Shaping a nanobody against a bacterial DUF977 family protein

The surface this nanobody covers on its target, a bacterial DUF977 family protein, consists mainly of a helix and a neighbouring short strand. The helix displays nonpolar side chains among charged ones, and the strand carries a tyrosine.

Target sequence: MANKSREQKQACVQAIIELTREKGRLTVKEACAELRMCRDTAGRYFQAAVRTGKVIRYGRLGLFRDLRATIDFDLQRFSHRKNPQHNEGMGEG

Starting nanobody: EVQLVESGGGLVQPGGSLRLSCAASGRPISTFILAWYRQAPGKGRELVAGISSGGGTVYADSVKGRFTISRDNAKNTLYLQMNSLRPEDTAVYYCAALDLGGGSGGSGGGDGKTYWGQGTLVTVSS

Structure prediction before any mutation:
Amino acid sequence: MANKSREQKQACVQAIIELTREKGRLTVKEACAELRMCRDTAGRYFQAAVRTGKVIRYGRLGLFRDLRATIDFDLQRFSHRKNPQHNEGMGEG
Amino acid sequence: EVQLVESGGGLVQPGGSLRLSCAASGRPISTFILAWYRQAPGKGRELVAGISSGGGTVYADSVKGRFTISRDNAKNTLYLQMNSLRPEDTAVYYCAALDLGGGSGGSGGGDGKTYWGQGTLVTVSS
Repeated sequence: MANKSREQKQACVQAIIELTREKGRLTVKEACAELRMCRDTAGRYFQAAVRTGKVIRYGRLGLFRDLRATIDFDLQRFSHRKNPQHNEGMGEG
Repeated sequence: EVQLVESGGGLVQPGGSLRLSCAASGRPISTFILAWYRQAPGKGRELVAGISSGGGTVYADSVKGRFTISRDNAKNTLYLQMNSLRPEDTAVYYCAALDLGGGSGGSGGGDGKTYWGQGTLVTVSS
């Protein structure tokens, strides 16, 4: 039975917030690796982190620091793949 | 399914103003992160301005103080007011609606997709 004190839980939640702020985005996988926790625990702490209002969660995409980070992530993933609504001919004409 | 249609682009002299509109259909824009991107010839697509579902805004440094993003949820339309235009603002401007899966921990109907308009050309030249 994993039984964390209130202080230990708060410290883990704060570590998740700090990593998210530093990286801009934090996935469950990254939290598991960096903070050495299982996926179920990371998921619960992600929910707790969101409740603080200091980070934003978008489903399986993970936690984001702020609005700018979500938009930067979206632009970055567009740059690595074609936009489904745009063919090659959507360039300047 | 969501469709976005930009309008309001055109030719304008330096120092002029334009207002871009992005009319959305299919779903309420209040459920998205909304953004304007632009792409100049030979360059990558870049963020111009964004507005969250809660109304918070961000701007590229190059447009801050000159451009204003806004939305009208009742008209389901996103706007970009562009003032004090410069030749460097010449680009195709794209509206985007980011449906990143329900913003606060995953109870939502978001599909994880980004929807794009076709683009509208803005040319700033004397």

Every structure and every effect on binding described here comes from computation, not experiment. Numbering runs sequentially along each chain, with no antibody scheme.

At the start, binder framework residues Tyr37, Arg45, Leu47 and Trp116 lie along the target helix, covering Arg68, Ile71, Leu75 and Phe78. Binder Ile33, Ser52 and Val58 gather around target Leu67, while the long CDR3 loop reaches target Tyr58, Asp74 and Arg77. Each design edits the best binder so far, called the baseline.

Given F32D/G56D/G112P, predicted binding rises. Binder Gly112 makes a backbone hydrogen bond to target Arg77, whereas Pro112 rests against target Tyr58, Leu61 and Met90. The pose shifts, and binder Leu100 gains a backbone hydrogen bond with target Gly59. Neither new aspartate makes much contact, so the rigid, nonpolar proline is the likeliest contributor, though it is not tested alone. All three edits enter the baseline.

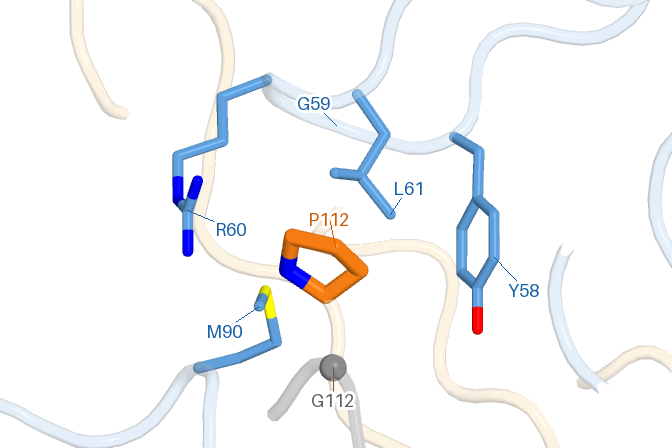
G112P is shown with the old residue in gray, the new in orange, and target Tyr58, Leu61, Met90 and their neighbours in blue. Here and below, any dashes link polar atoms that lie close in one sampled model; the discussion ignores those that don't recur across predictions.

When you put S52V/L100I/G108S into the binder, predicted affinity falls sharply. In the baseline, Ser52 touches target Leu67, while Leu100 and Gly108 bond through their backbones to target Gly59 and Arg57. Branching near the backbone or losing a flexible glycine might disturb these contacts, but the variant has no reliable pose to inspect. The baseline stands.

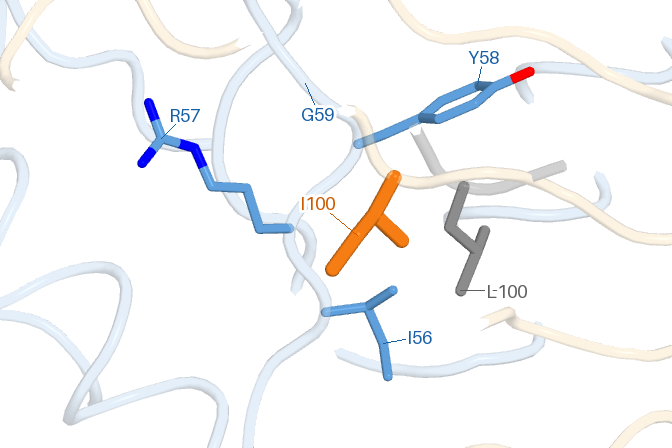
L100I is shown beside target Ile56, Arg57, Tyr58 and Gly59.

The G50W/G109A/P112Y variant is predicted to bind far more weakly than the baseline and is set aside. Binder Gly50 grazes the target helix, Gly109 grazes the strand region, and Pro112 sits against target Tyr58 and Leu61. Every edit adds bulk, so crowding is plausible, although the variant's placement is uncertain.

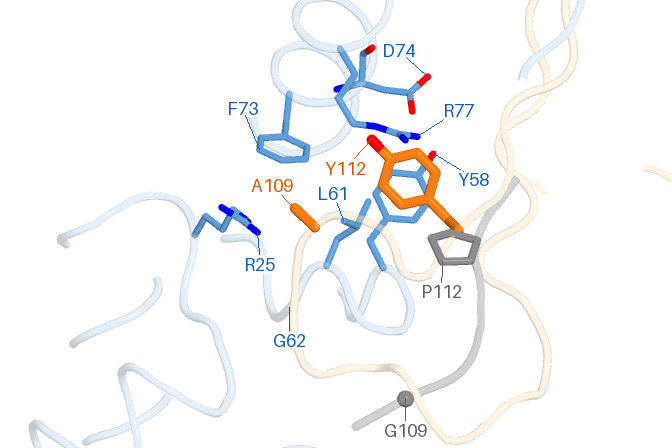
P112Y and G109A are laid onto the baseline pose near target Tyr58, Leu61, Asp74 and Arg77.

With I33Y/L98R/S107D, modelled binding drops. Binder Arg98 forms a salt bridge with target Asp74 and hydrogen bonds to Thr70, but gives up leucine's packing on Tyr58. Binder Tyr33 keeps target Leu67 while trading Thr70 and Ile71 for Ile56, and Asp107 loses serine's contacts with target Arg39, Asp40 and Arg57. The new polar bonds may not repay the lost packing, and the edits are discarded.

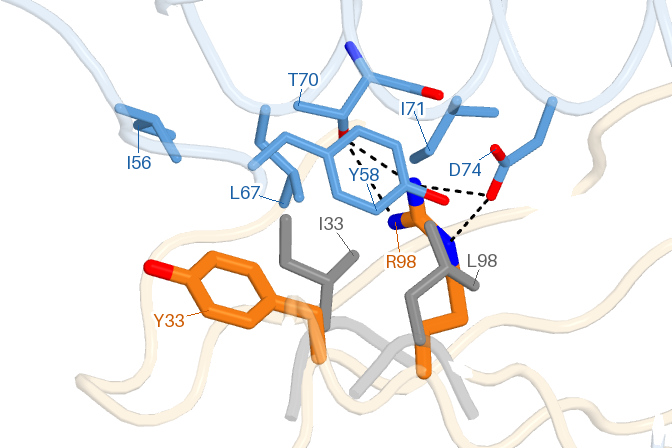
L98R and I33Y appear among target Ile56, Tyr58, Leu67, Thr70, Ile71 and Asp74.

Put I51L/V58I/P112Y into the binder and computed affinity falls steeply. Binder position 51 remains peripheral, and Ile58 adds contact with target Ile71. Binder Tyr112 keeps target Leu61 and reaches Arg77, but loses Tyr58 and Met90. Both designs containing Tyr112 fare badly, suggesting that the compact proline fits better. The baseline is unchanged.

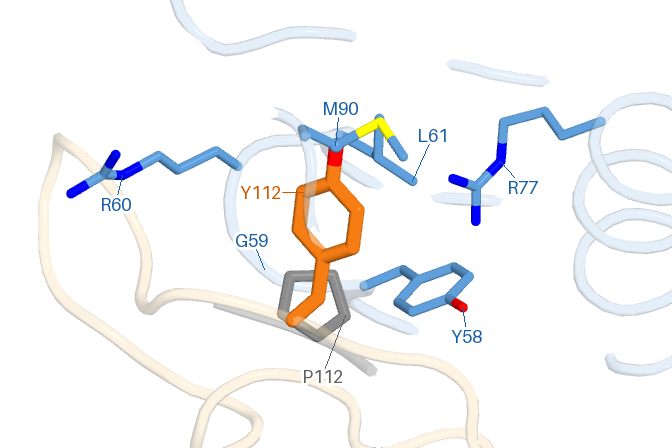
P112Y is shown with target Tyr58, Leu61, Arg77 and Met90.

For I33N/P112Q/Y115N, expected binding is far weaker than that of the baseline, which stays. Binder Tyr115 has no stable contact at this stage, but Ile33 covers target Leu67, Thr70 and Ile71, and Pro112 covers another largely nonpolar patch. Polar amides probably suit these patches poorly, though no trustworthy pose emerges to confirm it.

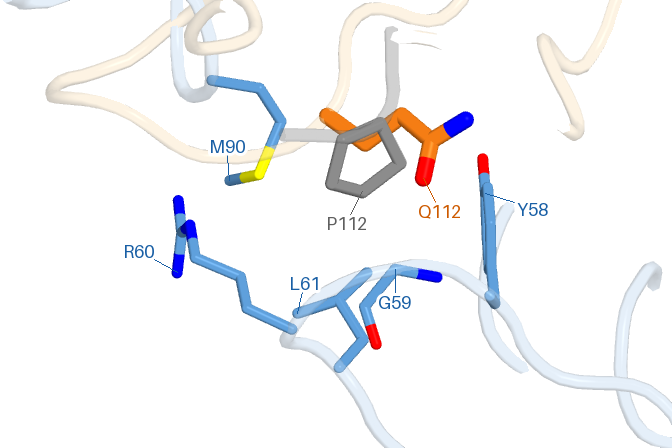
P112Q is laid onto the baseline pose beside target Tyr58, Leu61 and Met90.

Predicted binding drops heavily with G109Y/P112V/T114A. In the baseline, binder Thr114 hydrogen bonds to target Tyr58 and Asp74 and leans on Phe78, linking strand and helix. Alanine lacks its hydroxyl, while the other edits remove the proline ring and enlarge a glycine. Without a dependable model these effects cannot be separated, and no edit is kept.

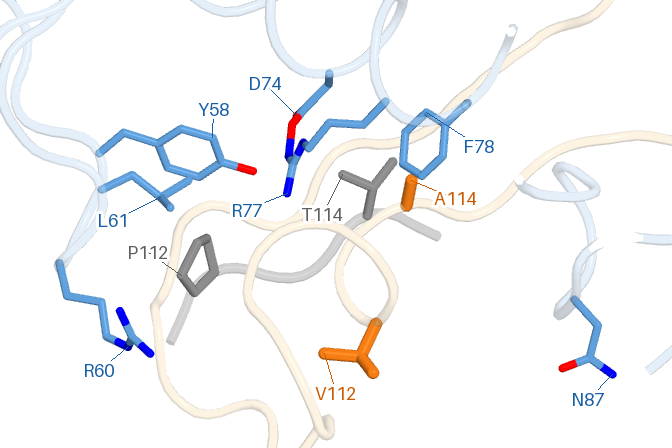
T114A and P112V appear with target Tyr58, Leu61, Asp74 and Phe78.

When you introduce S52Y/Y59Q/S107E, modelled affinity falls a long way. Binder Tyr59 only brushes target Arg68. Tyrosine at binder position 52 could crowd target Leu67, and glutamate at 107 could be repelled by target Asp40, but the pose is too uncertain to tell. These edits are dropped.

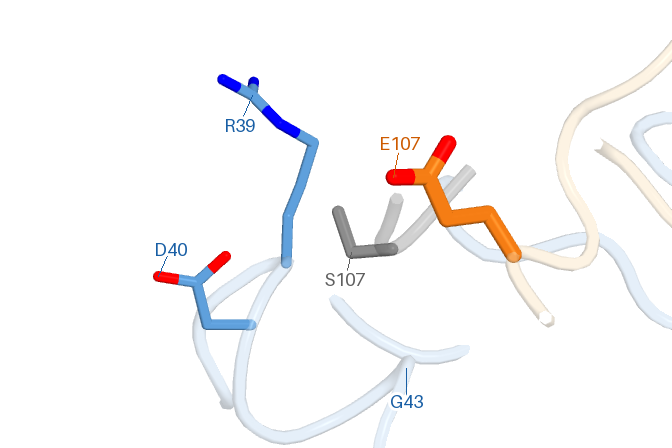
S107E is laid onto the baseline pose near target Arg39, Asp40 and Gly43.

The D56A/G110S/T114H variant has predicted binding on par with the baseline, which it does not replace. Binder Ser110 loses glycine's backbone hydrogen bond with target Arg60, and position 56 remains marginal. Binder His114 loses the bond to target Tyr58 but still bonds to Asp74 and touches Phe78, so it may preserve enough of threonine's role.

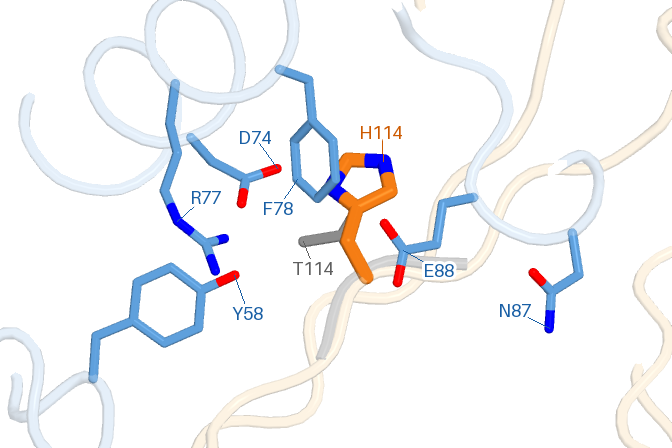
T114H is shown with target Tyr58, Asp74, Arg77 and Phe78.

Given S52V/S107Y/G110N, computed binding drops sharply, and the baseline holds. Three small binder residues grow: Ser52 beside target Leu67, Ser107 beside target Arg39 and Asp40, and Gly110 at target Arg60. No clear pose results. Every design enlarging Ser52 does badly, hinting at limited room, but each carries other edits.

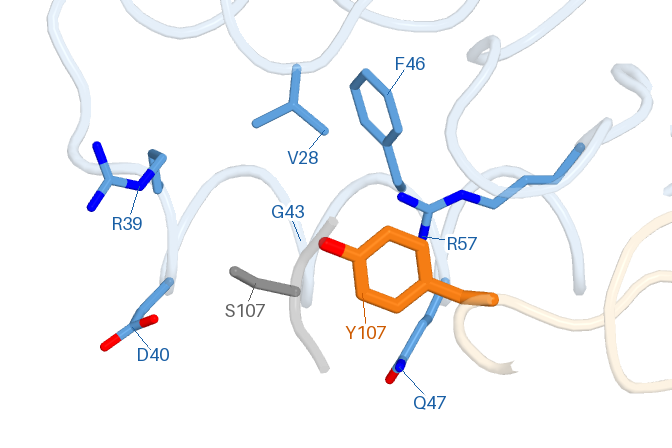
S107Y is laid onto the baseline pose among target Arg39, Asp40, Gly43 and Arg57.

When you put G102L/G108A into the binder, predicted affinity rises. Binder Gly102 has no lasting contact, whereas Leu102 lies against target Arg57, whose long side chain offers nonpolar surface below its charged tip. Binder Ala108 keeps the backbone hydrogen bond to that arginine. Added packing and a less floppy loop could both help, and both edits join the baseline.

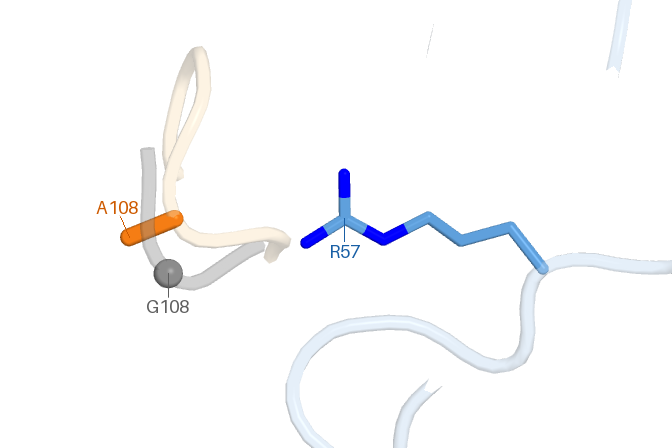
G108A is shown beside target Arg57.

For L100K/S104A/S107R, modelled binding is stronger than the baseline's. Binder Lys100 preserves leucine's packing on target Tyr58 and backbone bond with Gly59, presumably with its hydrocarbon stem standing in for leucine. Binder position 104 stays out of steady contact, and Arg107 loses serine's contacts with target Gly43 and Arg57. The contacts do not explain the gain. This design becomes the baseline.

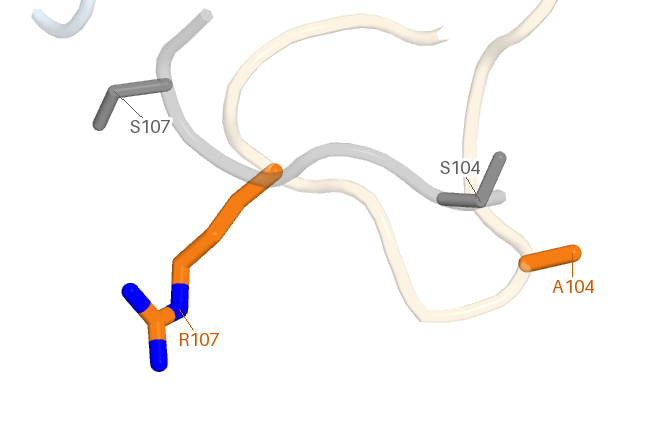
S107R and S104A are shown with the old binder laid onto the new pose and no target residue close enough to draw.

With P28T/K100L/G101S, expected binding drops, so the edits are not kept. Binder position 28 makes no steady contact, Leu100 makes the same contacts as lysine, and position 101 skims target Gly59 either way. Nothing in these contacts accounts for the loss.

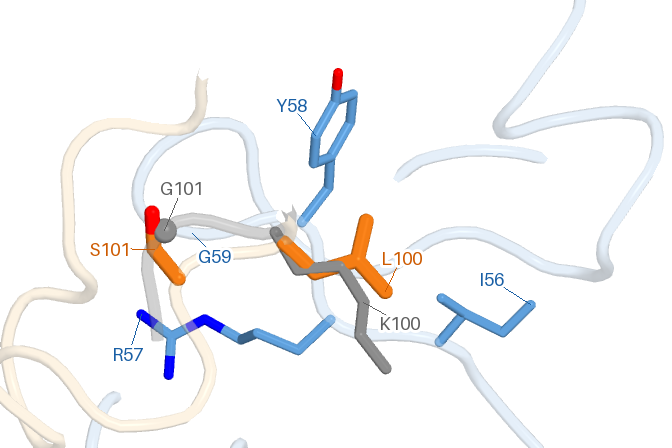
K100L and G101S appear beside target Ile56, Arg57, Tyr58 and Gly59.

Introduce L102S/T114Q/Y115H and predicted affinity falls steeply. Binder Ser102 loses the packing on target Arg57, and His115 loses the contact that Tyr115 now makes with target Asn87. Binder Gln114 retains target Asp74 and Phe78 but no longer bonds to Tyr58. The earlier His114 design loses that bond too and stays level, so its loss alone is an unlikely explanation. The baseline remains.

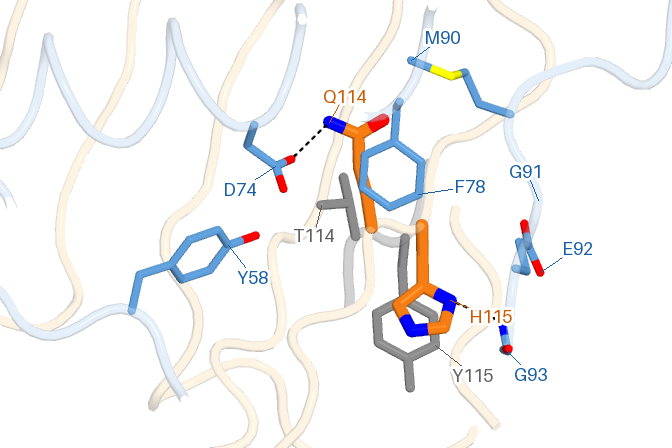
T114Q and Y115H are shown with target Tyr58, Asp74, Phe78 and Met90.

The I33M/K113N/T114R variant is computed to bind far more weakly than the baseline and is rejected. Binder Arg114 gains a salt bridge with target Asp74 but loses the bond to Tyr58. Binder Met33 leaves target Ile71 and reaches Ile56 and Tyr58, while position 113 stays marginal. As in the design with Tyr33 and Arg98, a new salt bridge does not appear to offset rearranged packing.

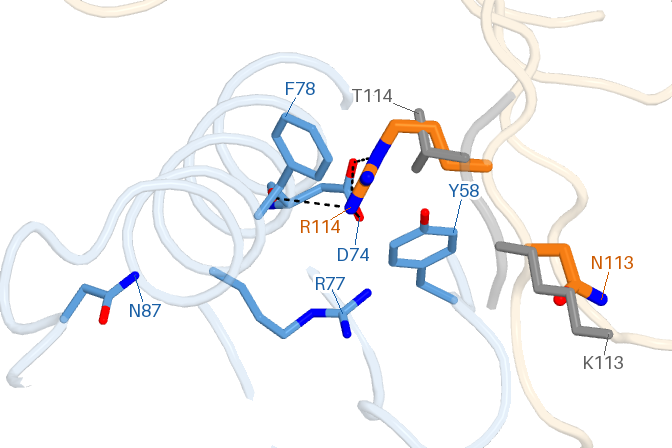
T114R and K113N appear with target Tyr58, Asp74, Phe78 and Asn87.

Given K100L/G101S alone, predicted binding drops, and the baseline is retained. The edited residues keep their contacts, though binder Thr114 loses its packing on target Phe78. P28T is therefore not needed for a decline. Lysine's charge or glycine's backbone freedom may matter, but this pair cannot distinguish them.

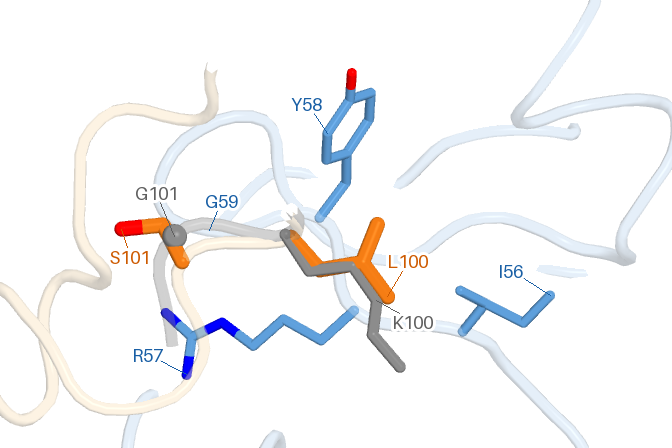
K100L and G101S are shown along target Ile56 through Gly59.

The best design overall carries F32D/G56D/L100K/G102L/S104A/S107R/G108A/G112P and is predicted to bind far more strongly than the starting nanobody.

Its sequence: EVQLVESGGGLVQPGGSLRLSCAASGRPISTDILAWYRQAPGKGRELVAGISSGGDTVYADSVKGRFTISRDNAKNTLYLQMNSLRPEDTAVYYCAALDKGLGAGGRAGGDPKTYWGQGTLVTVSS

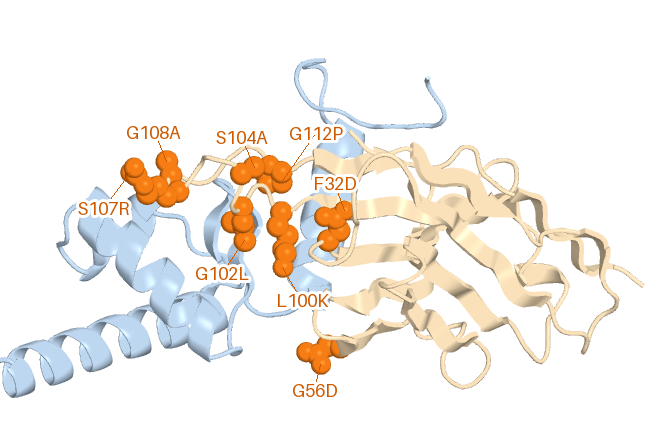
The whole complex shows the target in pale blue and the binder in pale orange, with side chains that differ from the start as orange spheres.

On the target helix, the predictions favor largely nonpolar cover of Leu67, Ile71 and Leu75, supplied by binder Ile33, Tyr37, Leu47 and Val58, with a small Ser52 alongside. Around target Tyr58 they favor binder Leu98, the compact Pro112, and a modestly sized hydrogen bonding residue at 114, threonine or perhaps histidine, that reaches target Asp74 and Phe78.

Along the strand and its adjoining loop, they favor binder Leu102 against target Arg57, and Lys100 followed by Gly101. Binder Lys100 and Gly110 pair through their backbones with target Gly59 and Arg60, and binder Asp111 forms a salt bridge with that arginine. The predictions disfavor replacing binder Pro112 or Ile33, enlarging Ser52, placing an acidic residue at 107, and trading existing contacts for an arginine salt bridge to target Asp74. Because the edits come in groups, each preference for a single position remains an inference.